A binder for this site on actin-related protein 2/3 complex subunit 3 must cover exposed aromatic and aliphatic side chains while accommodating the lysines and arginines among them. Nonpolar surface is favorably buried, but a charge taken out of water needs a partner.

Target sequence: MPAYHSKVDYESFPTACGCSLLPLKTQIRGPAPPDDGDKDDIVAETISFFRANVLFKNFDVQGGADRTLIYLTLYLQSCMVACEKVANKKEAKTVLYQHAIKSFVCPGDPGWGLGGMFPSASNREESDSFKAYFKQARTELSERLLDVIYGEDGTHNKWWMCFVKRKFMGKELRN

Starting binder, a 64-residue minibinder: MSEAFEKMMEGFTPEERELAEEFLKDMETINKILRNRGMKTLTPDEFYEKYKDEFEEFRKEINQ

Every structure and binding outcome here came from computation, not experiment. Mutations always refer to the binder, whose second and third helices formed the interface. Each mutant was built from, and compared with, the best design so far, called the incumbent.

## Mutant 1: E15H/Y51D

E15, in helix 2, formed a salt bridge with target K158 and touched W159; Y51, in helix 3, rested against target L55. The two mutations severely undermined the predicted interaction, leaving no reliable pose. Losing an ion pair and setting a carboxylate beside leucine could each have been costly.

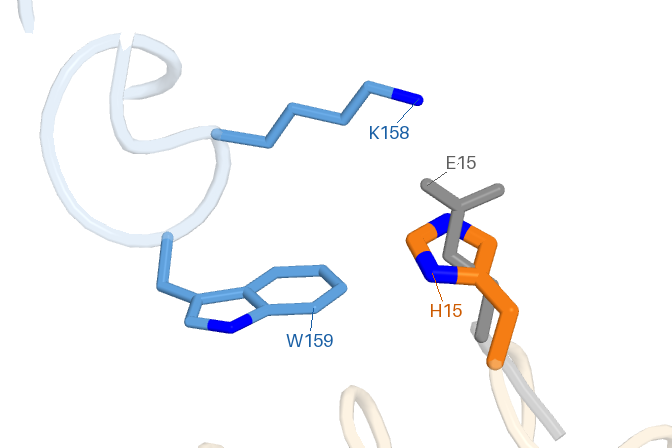
E15H on the earlier pose near target K158 and W159, with the old side chain gray, the new one orange and target residues blue. In every panel, a dashed line is a polar contact in that particular model; the text follows the consensus of the predictions, so the two can differ.

## Mutant 2: E15D/L34F

E15 paired with target K158, and L34 lay against target F56. With E15D/L34F in place, predicted binding was about the same, and the incumbent stayed. D15 kept the salt bridge and F34 still met F56, suggesting some latitude in size when chemical character is preserved.

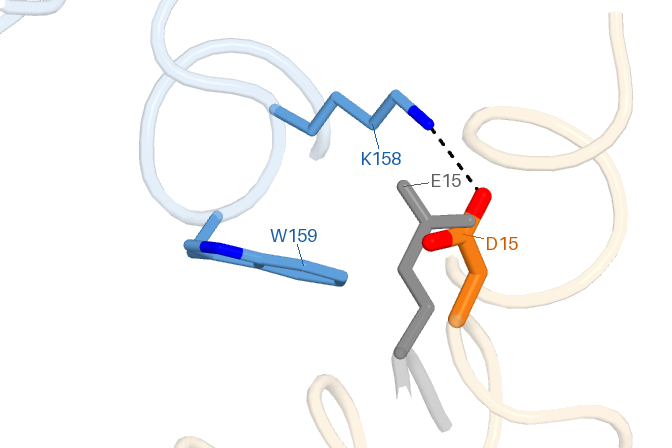
E15D beside target K158 and W159.

## Mutant 3: L19F/R37V

L19 touched target W159, and R37 touched target M1. L19F/R37V yielded a far looser predicted binder, with no dependable pose. Phenylalanine may have crowded the tryptophan, or valine may have lacked arginine's reach.

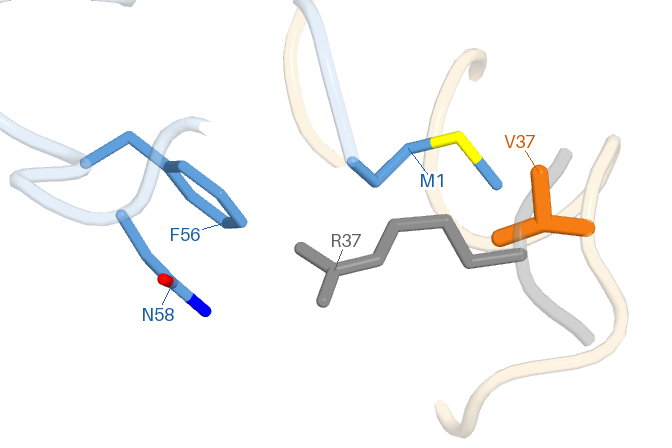
R37V on the earlier pose, with target M1, F56 and N58.

## Mutant 4: E22V/N36W/E61K

E22 paired with target R51 and touched W159, N36 had no lasting contact, and E61 grazed target C162. This mutant bound more loosely in the model. W36 reached target Y4, K7 and F49, and K61 hydrogen-bonded to the C162 backbone, but V22 retained only W159. The lost salt bridge may have outweighed the gains.

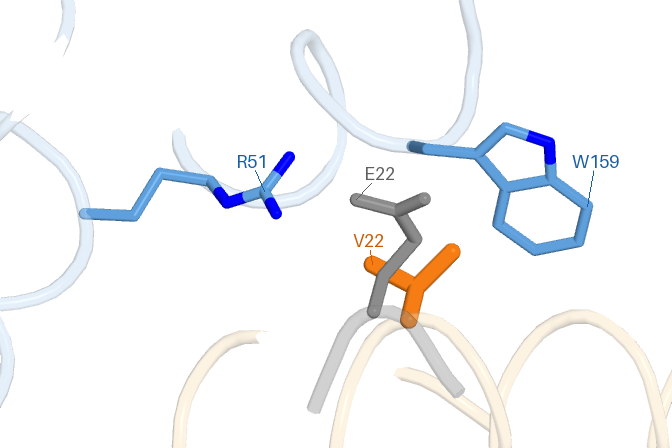
E22V with target R51 and W159.

## Mutant 5: E15R/E54D

E15 paired with target K158, while E54 touched target L55 and paired with K57 and R166. Predicted affinity decreased relative to the incumbent. D54 preserved its contacts, whereas R15 brought a positive charge close to K158, making repulsion the likelier cause.

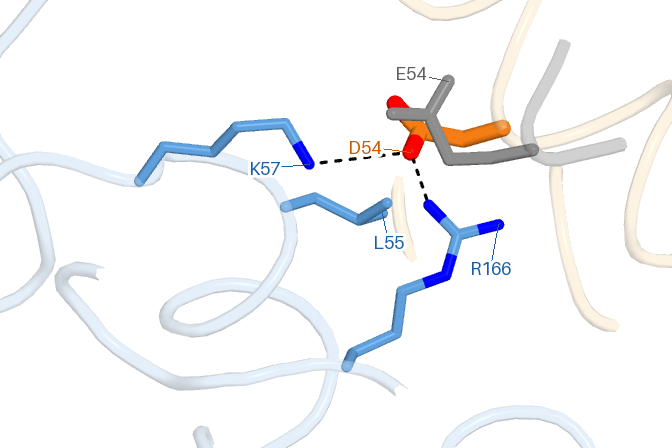
E54D with target L55, K57 and R166.

## Mutant 6: D26K/I30V/R37L

D26 paired with target R51 and touched L55, I30 met target A52 and F56, and R37 met M1. Together the mutations greatly undermined the modelled interaction, and no trustworthy pose emerged. Lysine facing R51 was a plausible culprit, though the other changes could have contributed.

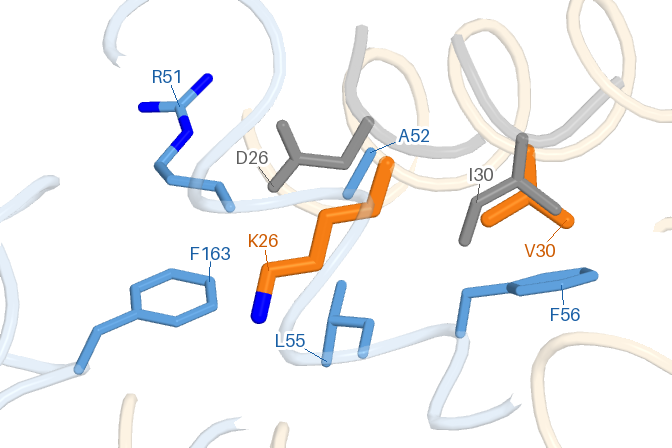
D26K and I30V on the earlier pose, with target R51, A52, L55, F56 and F163.

## Mutant 7: R37A/E54F/E61G

R37 touched target M1, E54 paired with target K57 and R166, and E61 skimmed C162. With these three replaced, the binder was expected to bind much worse. It shifted, bringing F54 to target Y4, F49 and A52 and A37 to C162, while binder E15 and I62 left W159. The salt bridges of E54 may have helped set the original orientation.

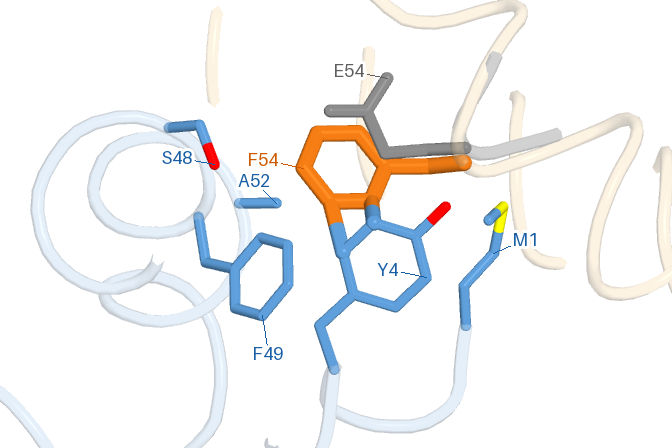
E54F with target M1, Y4, S48, F49 and A52, the old binder laid onto the new pose.

## Mutant 8: R35K/Y51F

R35 made no sustained target contact, and Y51 leaned on target L55. R35K/Y51F yielded a tighter predicted binder and became the incumbent. F51 kept L55, and K35 remained free. Binder E18 gained a hydrogen bond to target W159 and E22 a backbone hydrogen bond with R51, although E54 lost its pairing with K57. Removing a hydroxyl beside leucine may have eased burial, but neither mutation was tested alone.

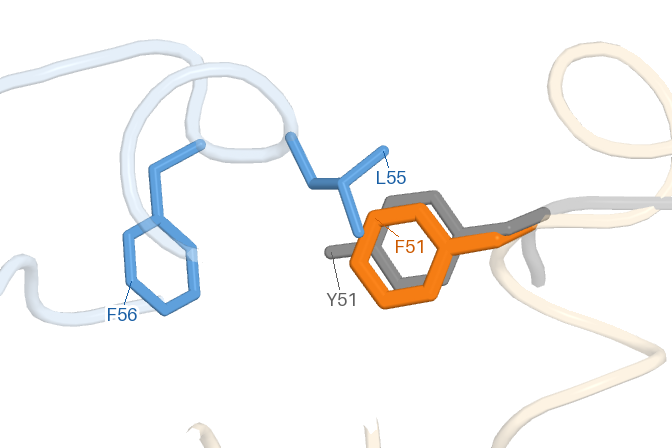
Y51F with target L55 and F56.

## Mutant 9: R17K/N36F

R17 had no persistent contact, and N36 brushed target K7. The mutant was predicted to bind more loosely. Neither new side chain engaged the target, and the recently gained hydrogen bonds of E18 and E22 disappeared, an indirect effect with no evident cause.

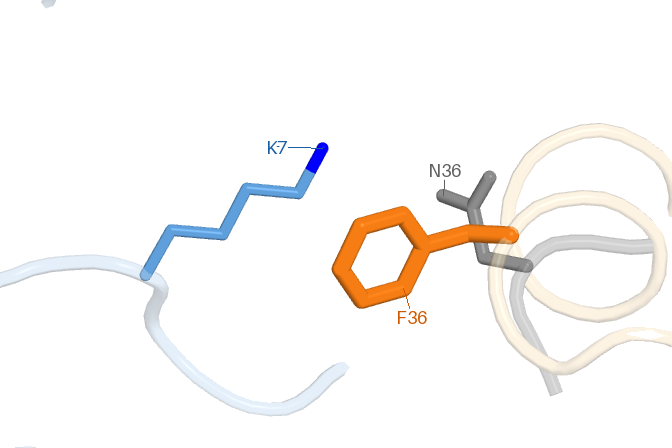
N36F near target K7.

## Mutant 10: E21K/D26I

E21 did not engage the target, while D26 paired with target R51. Computed affinity fell below the incumbent's. K21 stayed free, and I26 touched target R51, A52 and F163, but the salt bridge and the hydrogen bonds of E18 and E22 were gone. Here the nonpolar contact apparently did not repay those losses.

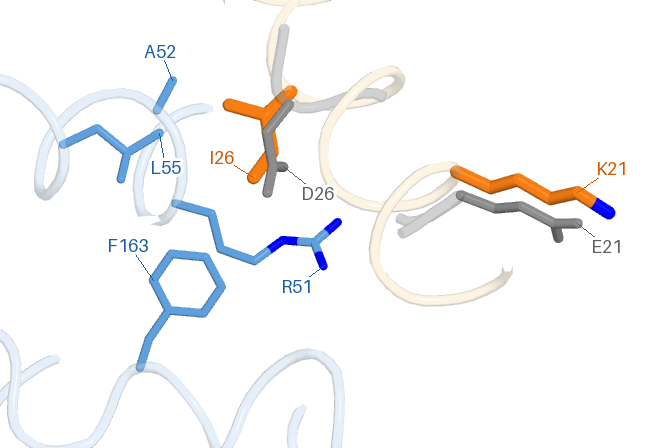
D26I and E21K with target R51, A52, L55 and F163.

## Mutant 11: R17K/D26I/P44I

R17 and P44 lacked regular target contacts, and D26 paired with target R51. This combination sharply undermined the predicted interaction. I26 met target R51, A52 and L55, and binder E61 gained a salt bridge to R166, but the same hydrogen bonds vanished. K17 and I44 stayed clear of the target, so contacts alone did not explain so large a decline.

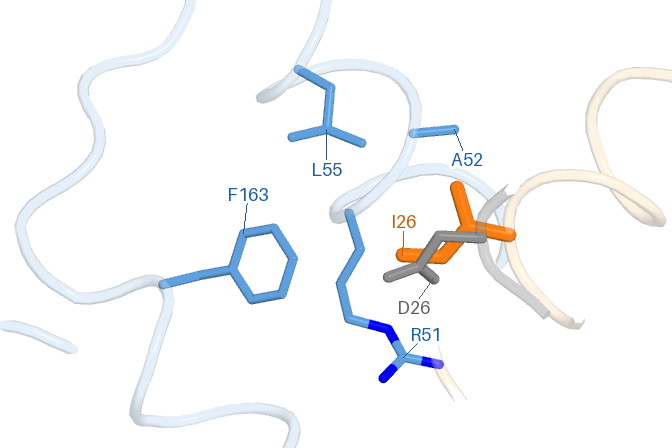
D26I with target R51, A52, L55 and F163.

## Mutant 12: R37H/I62W

In the incumbent, R37 touched target P2 and hydrogen-bonded to H5 and the A3 backbone, while I62 met target K158 and W159. With R37H/I62W in place, modelled binding was worse. The pose moved, taking H37 to target K7 and K39 and setting W62 against W159 and C162. Either the shorter histidine or the bulkier tryptophan could have displaced the binder.

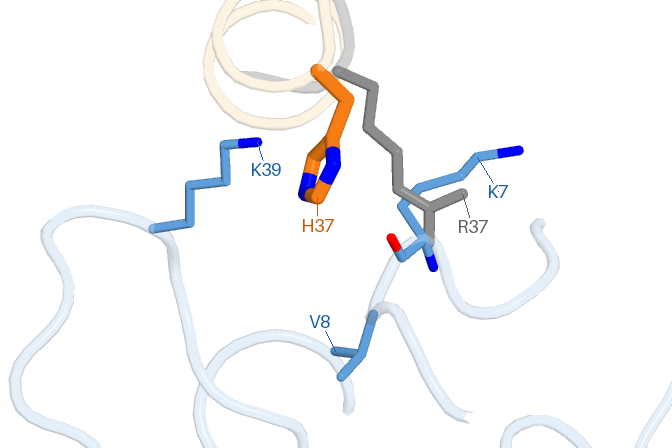
R37H with target K7, V8 and K39, the old binder laid onto the new pose.

## Mutant 13: D26I/N36F/Y48F

D26 paired with target R51, N36 grazed target K7, and Y48 had no stable contact. The three mutations yielded a tighter predicted binder, the new incumbent. I26 contacted target R51, A52, L55 and F163, F36 lay against K7, and binder E61 paired with R166; F48 remained uninvolved. Broader nonpolar burial may have helped, but D26I and N36F had each appeared in poorer mutants, so any benefit seemed to depend on context.

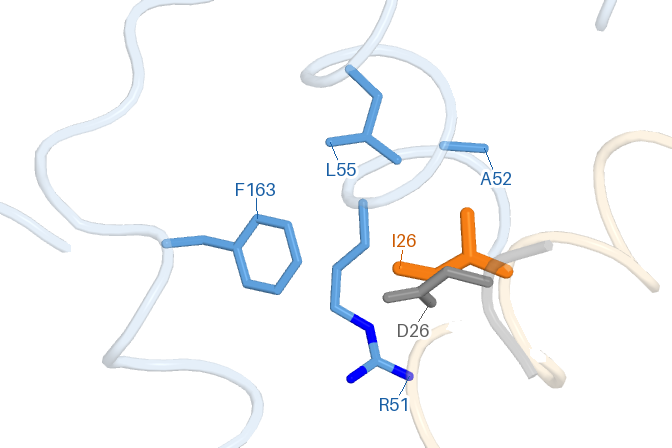
D26I with target R51, A52, L55 and F163.

## Mutant 14: I26E/E57T/F58M

I26 occupied the patch around target A52, E57 paired with target R166, and F58 met target C162, F163 and R166. The mutant bound far more loosely in the model and adopted a different pose. E26 paired with R51, T57 lost contact, and M58 moved toward K158 and W159. Restoring an acid at position 26 apparently could not offset the lost packing and the broken pairing with R166.

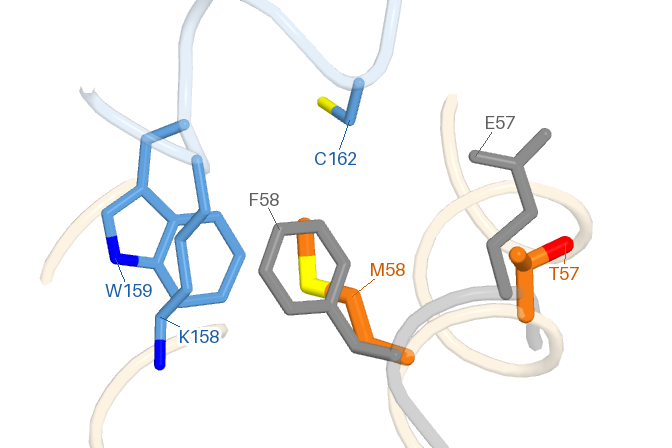
F58M and E57T with target K158, W159 and C162, the old binder laid onto the new pose.

## Mutant 15: L19P/E22L/F51M

L19 and E22 touched target W159, E22 also paired with target R51, and F51 met target L55 and F56. Predicted affinity dropped steeply, and no credible pose was found. Proline probably disturbed helix 2, since it cannot donate a backbone hydrogen bond, although the lost charge and ring may also have mattered.

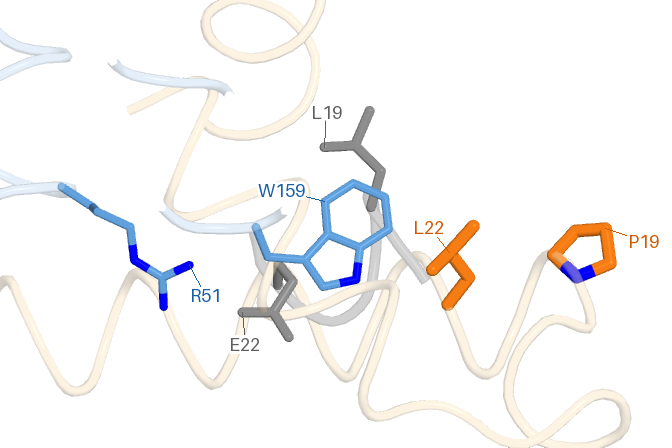
E22L and L19P on the earlier pose, with target R51 and W159.

## Mutant 16: R17K/L24Y

Neither R17 nor L24, both in helix 2, held a target contact. Their replacement undermined the computed interaction. The new side chains were equally uninvolved, and binder R37 even regained a hydrogen bond to target H5, so the contacts offered no explanation.

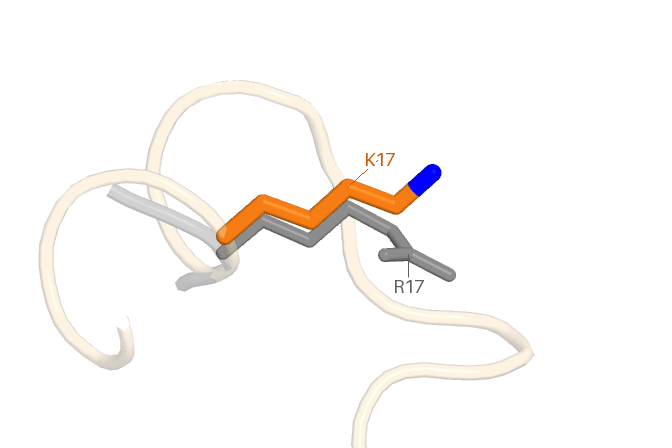
R17K, with no target residue near enough to draw.

## Mutant 17: E21K/F47L

E21 in helix 2 and F47 in helix 3 likewise held no target contact. With E21K/F47L in place, the binder was predicted to bind better and became the incumbent. Neither new residue engaged the target, and a few contacts lapsed, including that of binder I26 with target L55. The contacts did not account for the gain; a change within the binder's own fold was one possibility.

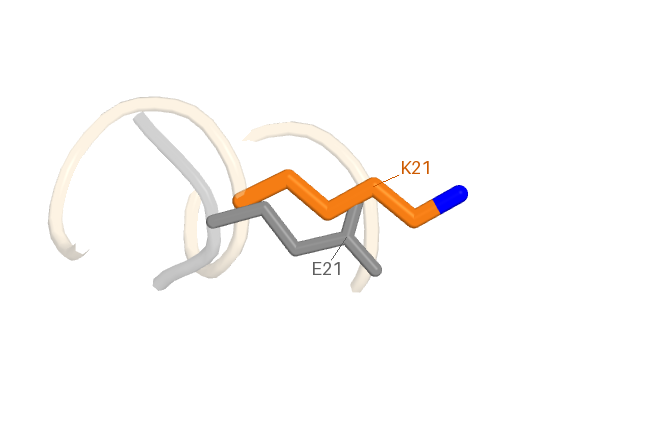
E21K, with no target residue near enough to draw.

## Mutant 18: I26A/R37L

I26 touched target R51, A52 and F163, while R37 only skimmed target F59. I26A/R37L yielded a much looser predicted binder with no reliable pose. Alanine probably left the patch underfilled, although R37L could have shared the blame.

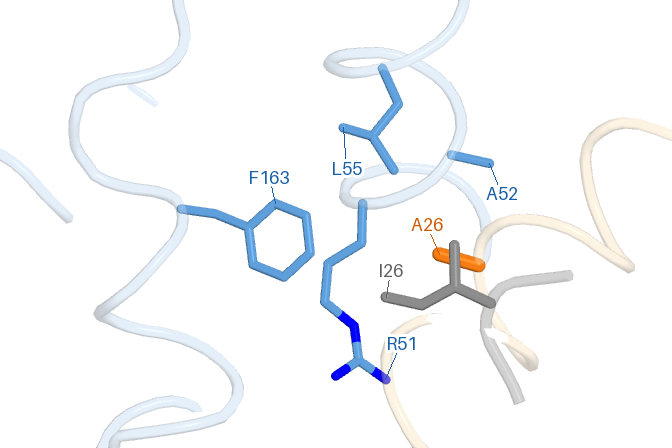
I26A with target R51, A52, L55 and F163.

## The resulting design

Mutant 17 was the best overall, carrying E21K/D26I/R35K/N36F/F47L/Y48F/Y51F. Its interface was modelled with confidence, and its predicted binding far surpassed that of the starting design.

Final sequence: MSEAFEKMMEGFTPEERELAKEFLKIMETINKILKFRGMKTLTPDELFEKFKDEFEEFRKEINQ

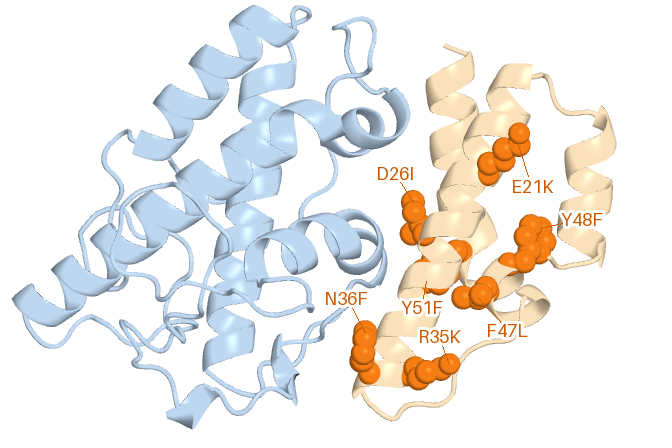
The final complex, with the target pale blue, the binder pale orange and side chains that differ from the start as orange spheres.

## What the target wants

The predictions favored a largely nonpolar center. Binder I26, T29, I30, I33 and L34 covered the surface formed by target F49, A52, F56 and F163, with F36 beside target A3 and Y4. From helix 3, F51 and F58 lay against target L55, and F58 also reached C162 and F163. Binder E18, L19 and E22 surrounded target W159. Isoleucine at position 26 was favored only in combination with other changes.

Around this center, the predictions favored acids facing the target's basic residues: glutamate or aspartate at position 15 for K158, E22 for R51, E54 for K57 and E61 for R166.

They argued against positive charge at binder positions 15 and 26, alanine at 26, an acid at 51 and proline within helix 2. Every mutant that replaced R37 or R17 also fared worse, so both are prudently kept, although neither held a firm target contact in the final model. Because mutations always came in groups, each of these preferences remains an inference.